User: The target is a RelB/DinJ family antitoxin from a type II toxin-antitoxin system of Moraxellaceae. Its site is a mostly helical surface with adjoining loops, and the binder is an antibody Fv.

Target sequence: MSTTNYNIRLDQELKDKAFSVLEGYGLTPSQAIKLFLHQVAETNSIPLSFDYQTMPSTNMLEDGDQ

Starting Fv: VH: QVQLVQSGAEVKKPGSSVKVSCKASGGTLNLHRVHWVRQAPGQGLEWMGGILSVLDITDYNQRFKGRVTITADESTSTAYMELSSLRSEDTAVYYCARESIPFNGLGAPDYWGQGTLVTVSS VL: DIVMTQTPLSLSVTPGQPASISCRSSQSLDYSGNRTLLHWYLQKPGQSPQLLIYFVSNRASGVPDRFSGSGSGTDFTLKISRVEAEDVGVYYCMQQKKNRLTFGQGTKLEIK

Predicted structure:
Amino acid sequence: MSTTNYNIRLDQELKDKAFSVLEGYGLTPSQAIKLFLHQVAETNSIPLSFDYQTMPSTNMLEDGDQ
Amino acid sequence: QVQLVQSGAEVKKPGSSVKVSCKASGGTLNLHRVHWVRQAPGQGLEWMGGILSVLDITDYNQRFKGRVTITADESTSTAYMELSSLRSEDTAVYYCARESIPFNGLGAPDYWGQGTLVTVSS
Amino acid sequence: DIVMTQTPLSLSVTPGQPASISCRSSQSLDYSGNRTLLHWYLQKPGQSPQLLIYFVSNRASGVPDRFSGSGSGTDFTLKISRVEAEDVGVYYCMQQKKNRLTFGQGTKLEIK
């Protein structure tokens, strides 16, 4: 098993706000990023349609393929 | 659609352990938080803990103080909850529940197993 | 630990009449920059819990619009504008702040 590092630079204000949200969901920033990458890799999609204006549409609802 | 199918009812003696399974069909478990919730006869719902298995993250309700172990097997899309040192007050229906996928999920557990009755007889 | 307290614990309603269930948390469910992780479940007789309302006020898929949720901070309410026979069961509020889930005691809804 091999691991690697990838560093990113974030605006401080963005970091503070986003990380606070992640903590509210019980996720550290590292955990949330890893979960996102796992979902991208395993679903072959970029699931960034989570709509903060409203809850995400369940347009993938219920055909069981999603 | 996802279905969560749990193992069958069990009768156990005090001091023993029980391991309840929760198998997903029509979807995955490893990318989702899976929670375990129990309900004693005539009583409400009590959260026991959960797992996000793709990252090996488990969270436990400290009321169970190390008596609960939650695991998962990705190859079979099955989560497990093991409760040790059983007491008569552990008699309950045990549910598994999965949060929605993908990132557009609700964040709330929205698919529930049928429940597994565990009876601890003295 | 955040304690969730529901009132009433039992409710008997004539079909067609409204119903209201209150849920109070022992501490604020507000968390800086976050949605309020307060949800409502219905457990019909002999069934598993089913998600009814999430994030205080959003109806889950397939839930009729006679169900509505509201509230903030420590005080939350589930309302049913016109109770129907199929609404019988036990209603639970649940908070999910920081992935530490706690449920209210439940409110049993019966038809008069």
């Amino acid at each position: 098993m091999s691991t690697t590092n990838y560093n990113i630079r974030l605006d401080q204000e963005l970091k503070d706000k986003a990380f606070s949200v992640l903590e509210g969901y019980g996720l550290t920033p590292s955990q949330a990023i890893k979960l996102f990458l796992h979902q991208v890799a395993e679903t072959n999609s970029i699931p960034l349609s989570f709509d903060y204006q409203t809850m995400p549409s369940t347009n993938m609802l219920e055909d069981g393929d999603q | 659609q996802v279905q969560l199918v749990q193992s069958g009812a069990e009768v156990k003696k005090p001091g023993s352990s029980v391991k309840v399974s929760c198998k997903a069909s029509g979807g995955t478990l490893n990318l989702h938080r899976v929670h375990w919730v129990r309900q004693a006869p005539g009583q409400g719902l009590e959260w026991m803990g959960g797992i996000l298995s793709v990252l090996d993250i488990t969270d436990y309700n400290q009321r169970f103080k190390g008596r609960v172990t939650i695991t998962a097997d990705e190859s079979t899309s099955t989560a497990y909850m093991e409760l040790s040192s059983l007491r008569s007050e552990d008699t309950a229906v045990y549910y598994c529940a999965r949060e929605s996928i993908p990132f557009n999920g609700l964040g709330a557990p929205d698919y529930w197993g049928q429940g597994t009755l565990v009876t601890v007889s003295s | 630990d955040i304690v969730m307290t529901q009132t009433p614990l039992s409710l008997s309603v004539t079909p067609g009449q409204p119903a209201s269930i209150s849920c109070r948390s022992s501490q604020s469910l507000d968390y800086s920059g976050n949605r309020t992780l307060l949800h409502w479940y219905l457990q019909k007789p002999g069934q598993s819990p089913q998600l009814l309302i999430y994030f205080v006020s959003n109806r889950a898929s397939g839930v009729p619009d006679r169900f509505s949720g509201s509230g903030s901070g420590t005080d939350f309410t589930l309302k049913i504008s016109r109770v129907e026979a199929e609404d019988v069961g036990v209603y639970y509020c649940m908070q999910q702040k920081k992935n530490r889930l706690t449920f209210g005691q439940g409110t049993k809804l019966e038809i008069k």

How do they meet?

Expert: All structures and binding effects here are inferred by computation, not observed. Numbering is sequential along each chain, and residues without a VH or VL label are the target's. VH lays aliphatic side chains along the helix from Gln31 to Gln39, while VL covers Ser20 to Tyr25. This Fv is the first baseline.

User: What does VL Gly33→Tyr do?

Expert: This CDR-L1 glycine grazes Val21. The swap is predicted to be neutral, so the baseline stays. Tyrosine rests against Lys17 and, in a shifted pose, VL Ser32 gains a hydrogen bond to Ser20, without net benefit.

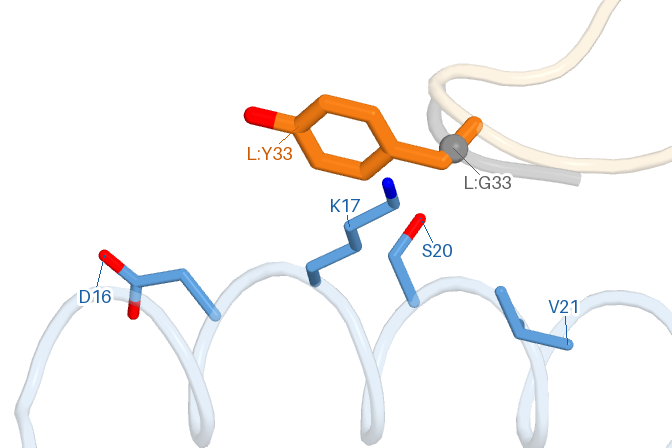
VL Gly33→Tyr near Lys17 and Val21, with the old residue gray, the new one orange and target residues blue. The close-ups each come from a single predicted structure, whose polar contacts are dashed; the text counts only contacts that most of the models share.

User: And VL Ser32→Lys, next door?

Expert: The serine's backbone hydrogen-bonds to Ser20. The variant ranks lower and has no reliable pose. A long, charged side chain may fit poorly so close to the helix.

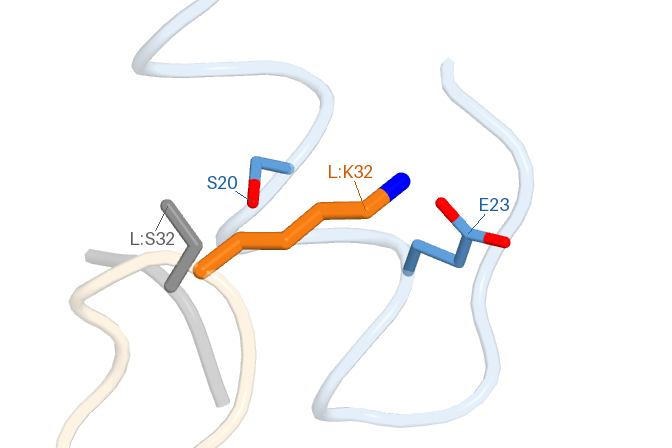
VL Ser32→Lys beside Ser20 and Glu23.

User: What about VH Val54→Tyr?

Expert: This CDR-H2 valine sits against His38. Tyrosine is predicted to diminish binding greatly. The complex cannot be placed with confidence, but the ring may be too bulky here.

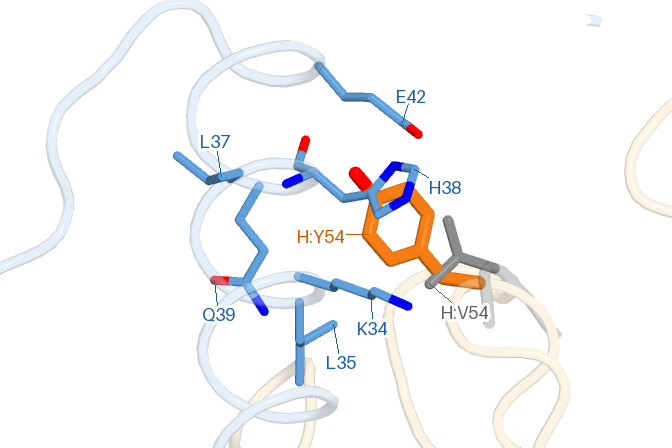
VH Val54→Tyr overlaid on the baseline pose, near Leu35 and His38.

User: How does VH Leu31→Asp fare?

Expert: The leucine, in CDR-H1, lies across His38 and Gln39. The variant is far inferior by the score, with no dependable pose. Aspartate probably gives up nonpolar packing and brings negative charge near Glu42.

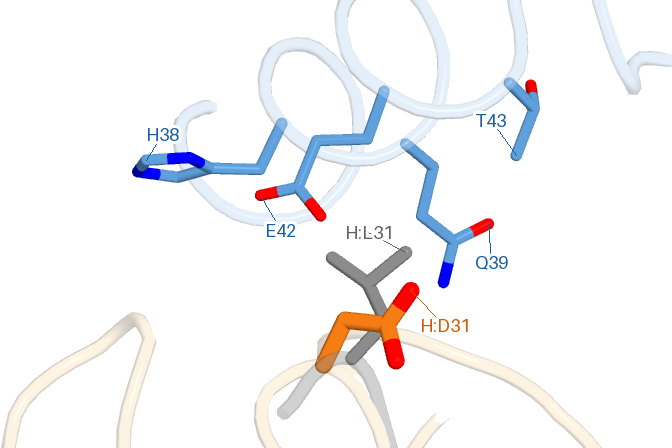
VH Leu31→Asp on the baseline pose, facing His38, Gln39 and Glu42.

User: And VL Asn99→Asp?

Expert: This CDR-L3 asparagine brushes Gly24, Tyr25 and Gly26. The variant is expected to be a much weaker binder. Its pose is uncertain, but since the shape hardly changes, the likely cost is a charge beside the target's backbone carbonyls.

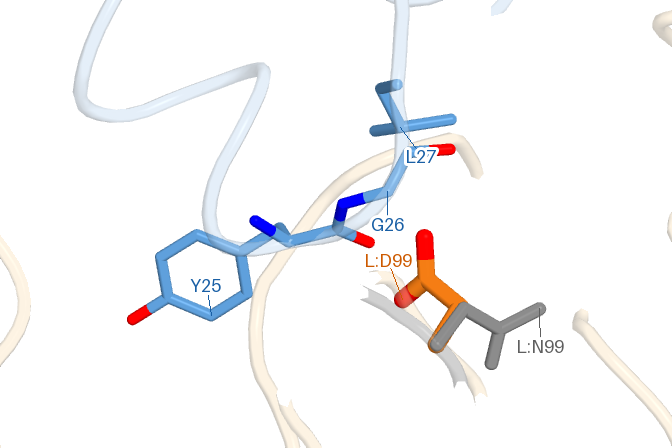
VL Asn99→Asp on the baseline pose, near Tyr25 and Gly26.

User: What if VH Leu31→His comes with VH Leu106→Phe?

Expert: The first leucine contacts His38 and Gln39; the second, in CDR-H3, has no consistent target partner. The pair ranks lower and yields no trustworthy pose. Histidine may fit the helix less well, though neither swap can be blamed alone.

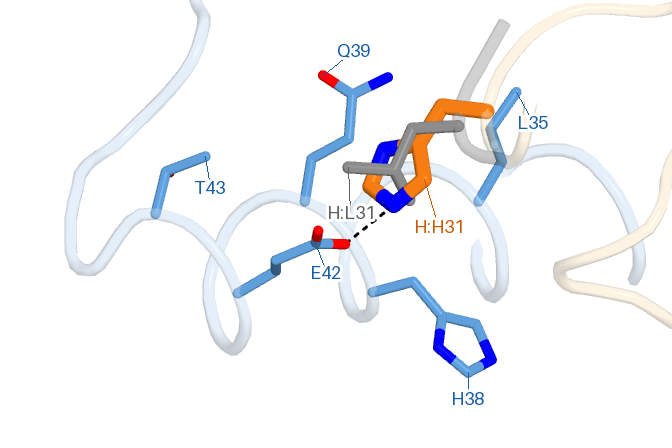
VH Leu31→His beside His38 and Gln39.

User: What follows from VL Lys98→Gln?

Expert: This CDR-L3 lysine lies against Glu23, forms a salt bridge with it, and shares a backbone hydrogen bond with Gly24. The swap is predicted to be strongly deleterious. No clear pose emerges, and losing the charge pair is a plausible cause.

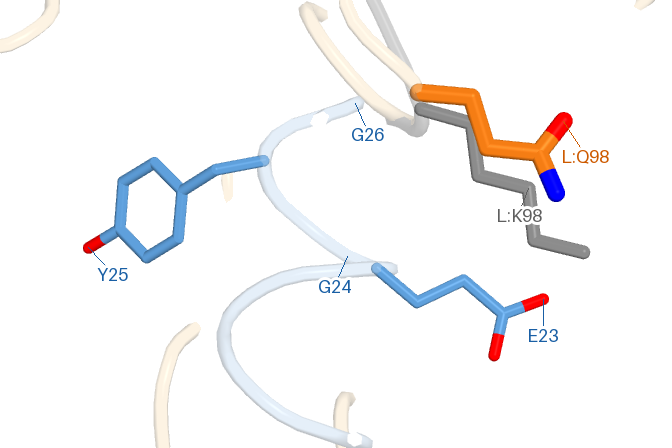
VL Lys98→Gln on the baseline pose, by Glu23 and Gly24.

User: And VH Gly105→Ile?

Expert: This CDR-H3 glycine makes no lasting target contact. The variant ranks far lower, with its placement unresolved. The loop may need glycine's flexibility or lack room for a branched side chain.

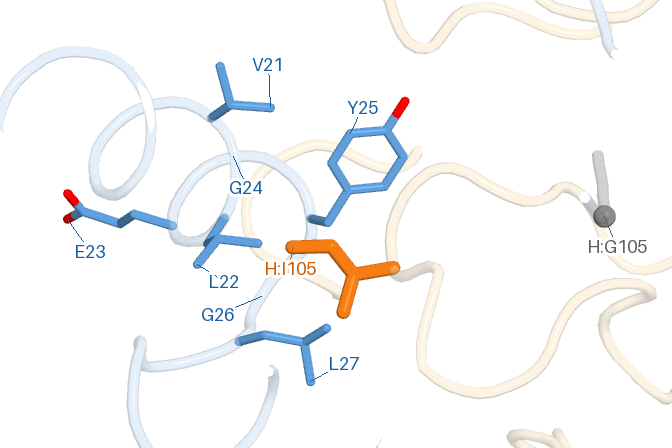
VH Gly105→Ile on the baseline pose, near Gly24 and Tyr25.

User: What about VH Leu106→His?

Expert: The leucine has no stable hold on the target. Histidine is predicted to boost binding, and this variant becomes the baseline. It makes no steady contact either, but the pose shifts: VH Ile101 meets Gln39, VH Pro102 meets Tyr25, and VH Asn104 meets Leu48. The benefit seems indirect, through how CDR-H3 sits.

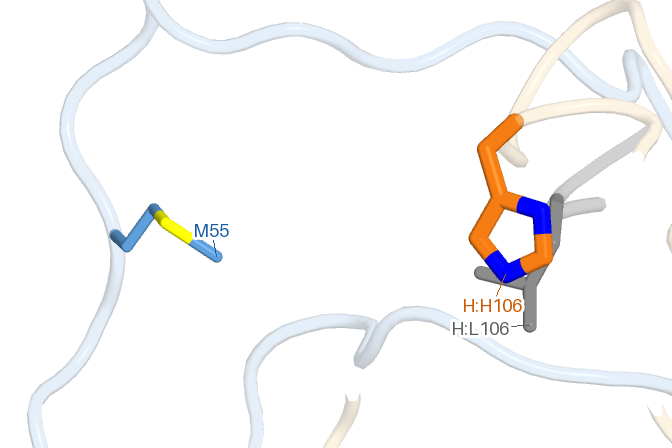
VH Leu106→His with the target's Met55.

User: How does VL Lys97→Trp compare?

Expert: This CDR-L3 lysine only skims Gly24. The variant is superior by the score and is carried forward. Tryptophan settles onto Gly24, although VL Tyr31 leaves that residue and VH Asn104 loses Pro47 and Leu48. Glycine leaves backbone exposed, which probably suits a flat ring.

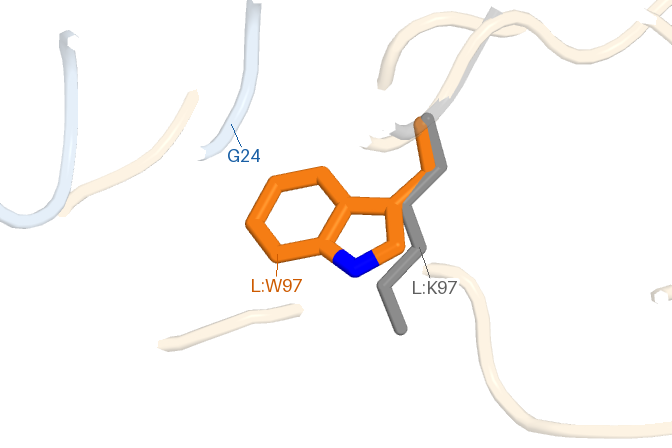
VL Lys97→Trp beside Gly24.

User: And VH Ile57→Leu?

Expert: The isoleucine, in CDR-H2, touches Gln31. The variant ranks about level and is not kept. Leucine holds the same contact, while VH Leu31 also reaches Glu42. Either aliphatic shape seems adequate.

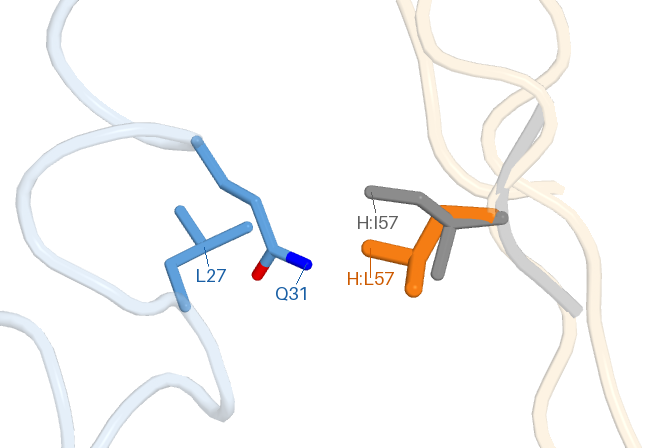
VH Ile57→Leu near Leu27 and Gln31, with the old binder laid onto the new pose.

User: What about VH Leu55→Arg with VH Pro102→Gly?

Expert: The CDR-H2 leucine rests on Gln31 and Lys34, and the CDR-H3 proline on Tyr25. Together the swaps are predicted to diminish binding sharply, leaving no reliable pose. Arginine might repel Lys34 and glycine might loosen the loop, but their effects cannot be separated.

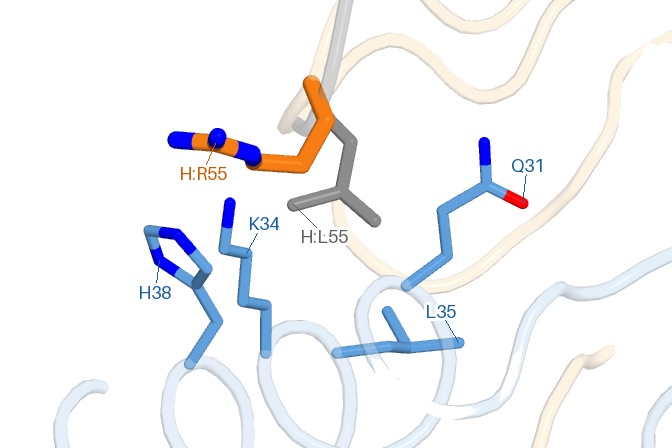
VH Leu55→Arg on the baseline pose, near Gln31 and Lys34.

User: What does VH Val54→Tyr do on the current baseline?

Expert: Valine still contacts His38. The variant ranks lower. Tyrosine keeps that contact and adds a hydrogen bond to His38, but the pose moves: VH Asn30 loses its bond to Glu42, and VH Leu31 and VH Ile101 leave Gln39. Accommodating the ring apparently costs more than it earns.

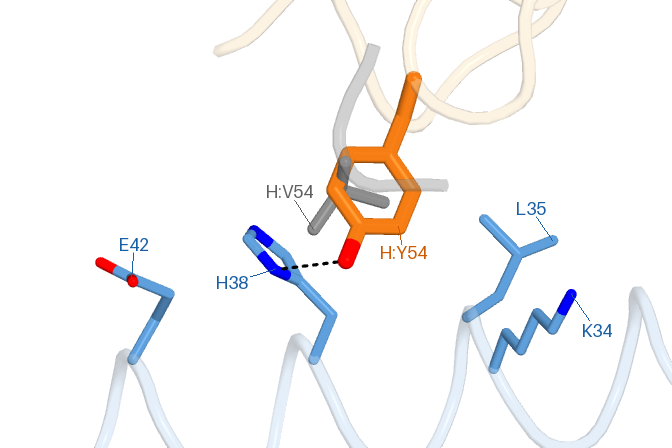
VH Val54→Tyr beside His38 and Glu42.

User: And VH Ile101→Asn with VL Gly33→Tyr?

Expert: The isoleucine leans on Gln39, and the glycine just reaches Val21. The pair is predicted to be beneficial, and both swaps enter the baseline. Asparagine hydrogen-bonds to Gln39, tyrosine meets Lys17, VH Leu31 adds Glu42, and VH Asn104 regains Pro47 and Leu48. Since the tyrosine alone is neutral on the starting Fv, the amide pairing may matter more, though asparagine is never tested alone.

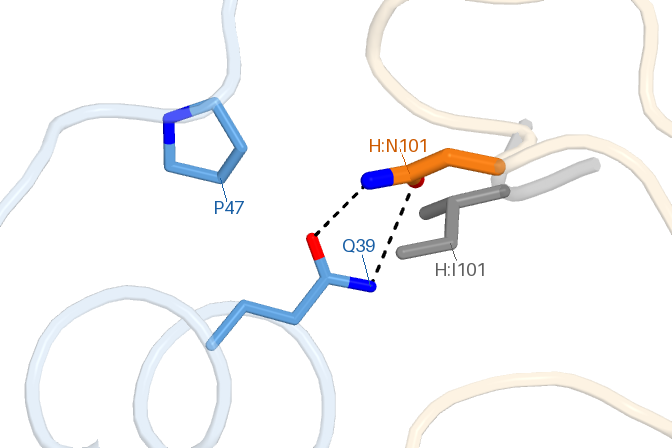
VH Ile101→Asn near Gln39 and Pro47, with the old binder laid onto the new pose.

User: How about VL Leu37→Phe with VL Asn58→Leu?

Expert: The CDR-L1 leucine contacts Tyr25, while the CDR-L2 asparagine grazes Thr58 and Asn59. The variant is comparable by the score, so the baseline stands. Phenylalanine covers Gly24 and Tyr25, VL Phe55 picks up Tyr25, and the new leucine finds no steady partner. Extra packing here seems to add little.

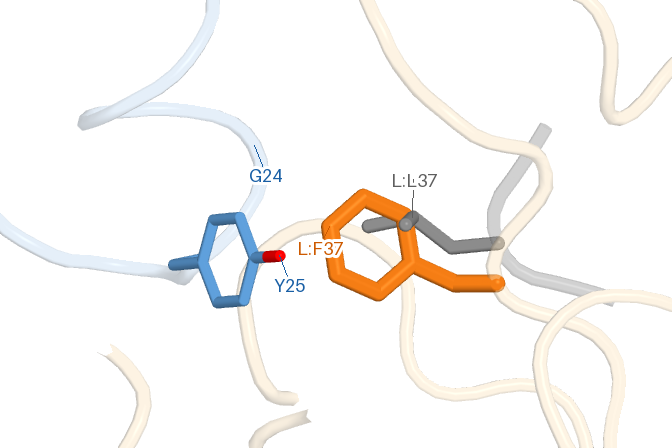
VL Leu37→Phe beside Gly24 and Tyr25.

User: And VL Tyr54→Phe?

Expert: This framework tyrosine lightly touches Met60. The swap is predicted to be neutral and is left out. Phenylalanine has no persistent contact, and the hydroxyl appears dispensable.

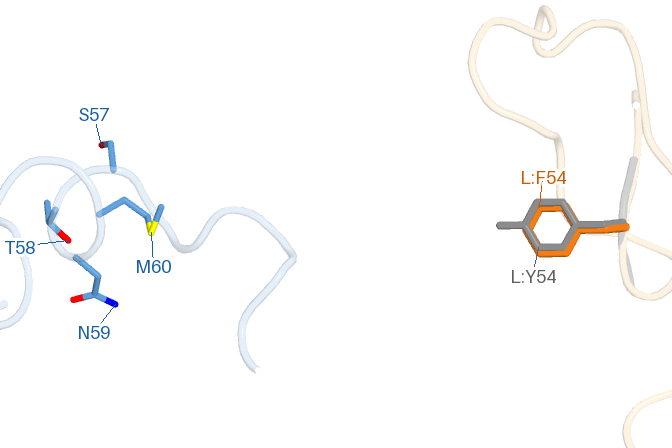
VL Tyr54→Phe near Asn59 and Met60.

User: What does VH Leu31→Asn do?

Expert: The leucine now spans His38, Gln39 and Glu42. The variant is expected to be a far weaker binder. Asparagine merely brushes Leu35 and Gln39, while VH Asn30 loses Glu42, VH Phe103 loses Gln39 and VH Asn104 loses Pro47. With even an uncharged polar replacement faring badly, leucine's nonpolar bulk probably anchors this region.

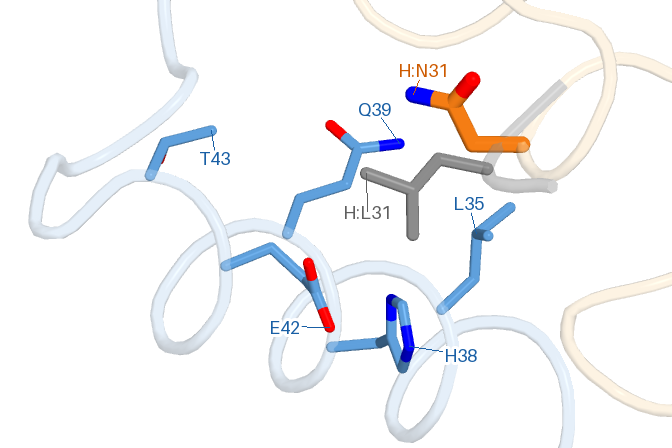
VH Leu31→Asn facing Leu35, His38 and Gln39.

User: And VL Arg59→Leu?

Expert: This CDR-L2 arginine has no regular target contact. The variant ranks about the same and is not adopted. Leucine makes none either, so the position is probably too remote to matter.

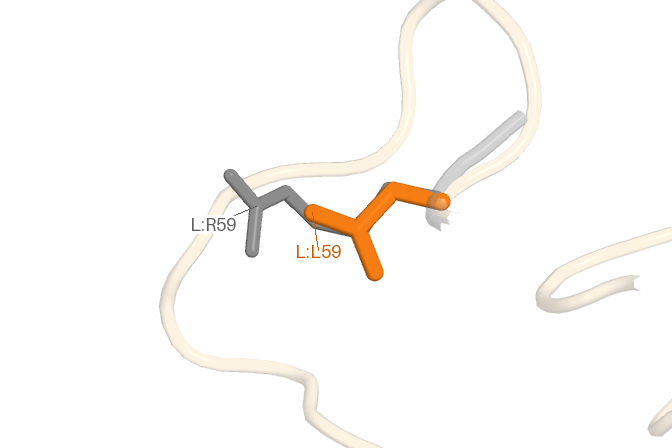
VL Arg59→Leu, with no target residue close enough to draw.

User: Which design ranks highest overall?

Expert: The one carrying VH Leu106→His, VH Ile101→Asn, VL Lys97→Trp and VL Gly33→Tyr. It ranks far higher than the start, and its predicted interface is moderately confident.

Its sequence: VH: QVQLVQSGAEVKKPGSSVKVSCKASGGTLNLHRVHWVRQAPGQGLEWMGGILSVLDITDYNQRFKGRVTITADESTSTAYMELSSLRSEDTAVYYCARESNPFNGHGAPDYWGQGTLVTVSS VL: DIVMTQTPLSLSVTPGQPASISCRSSQSLDYSYNRTLLHWYLQKPGQSPQLLIYFVSNRASGVPDRFSGSGSGTDFTLKISRVEAEDVGVYYCMQQWKNRLTFGQGTKLEIK

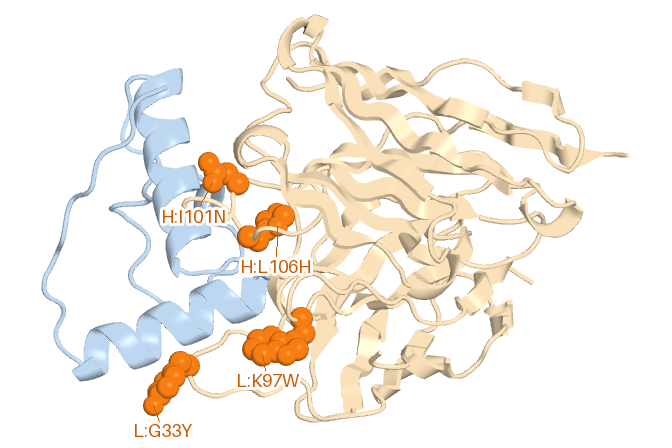
The whole final complex, with the target pale blue, the binder pale orange and side chains differing from the start as orange spheres.

User: What does this target want from a binder?

Expert: Along the helix from Gln31 to Glu42, the predictions favor aliphatic side chains: leucine at VH 31, compact valine at VH 54, and isoleucine or leucine at VH 57, alongside VH Leu52 and VH Leu55. VH Phe103 adds aromatic packing, while the amides of VH Asn30 and VH Asn101 pair with Glu42 and Gln39.

Around Gly24 and Tyr25, they favor tryptophan at VL 97, lysine at VL 98 and uncharged asparagine at VL 99, although the lysine keeps only its backbone bond in the final model. VH Arg33 bonds to the target's backbone there, and VH Pro102 and VL Leu37 contact Tyr25. In CDR-H3, they prefer glycine at VH 105 and histidine at VH 106, probably for loop shape.

They argue against polar residues at VH 31, bulk at VH 54 or VH 105, lysine at VL 32, glutamine at VL 98 and aspartate at VL 99.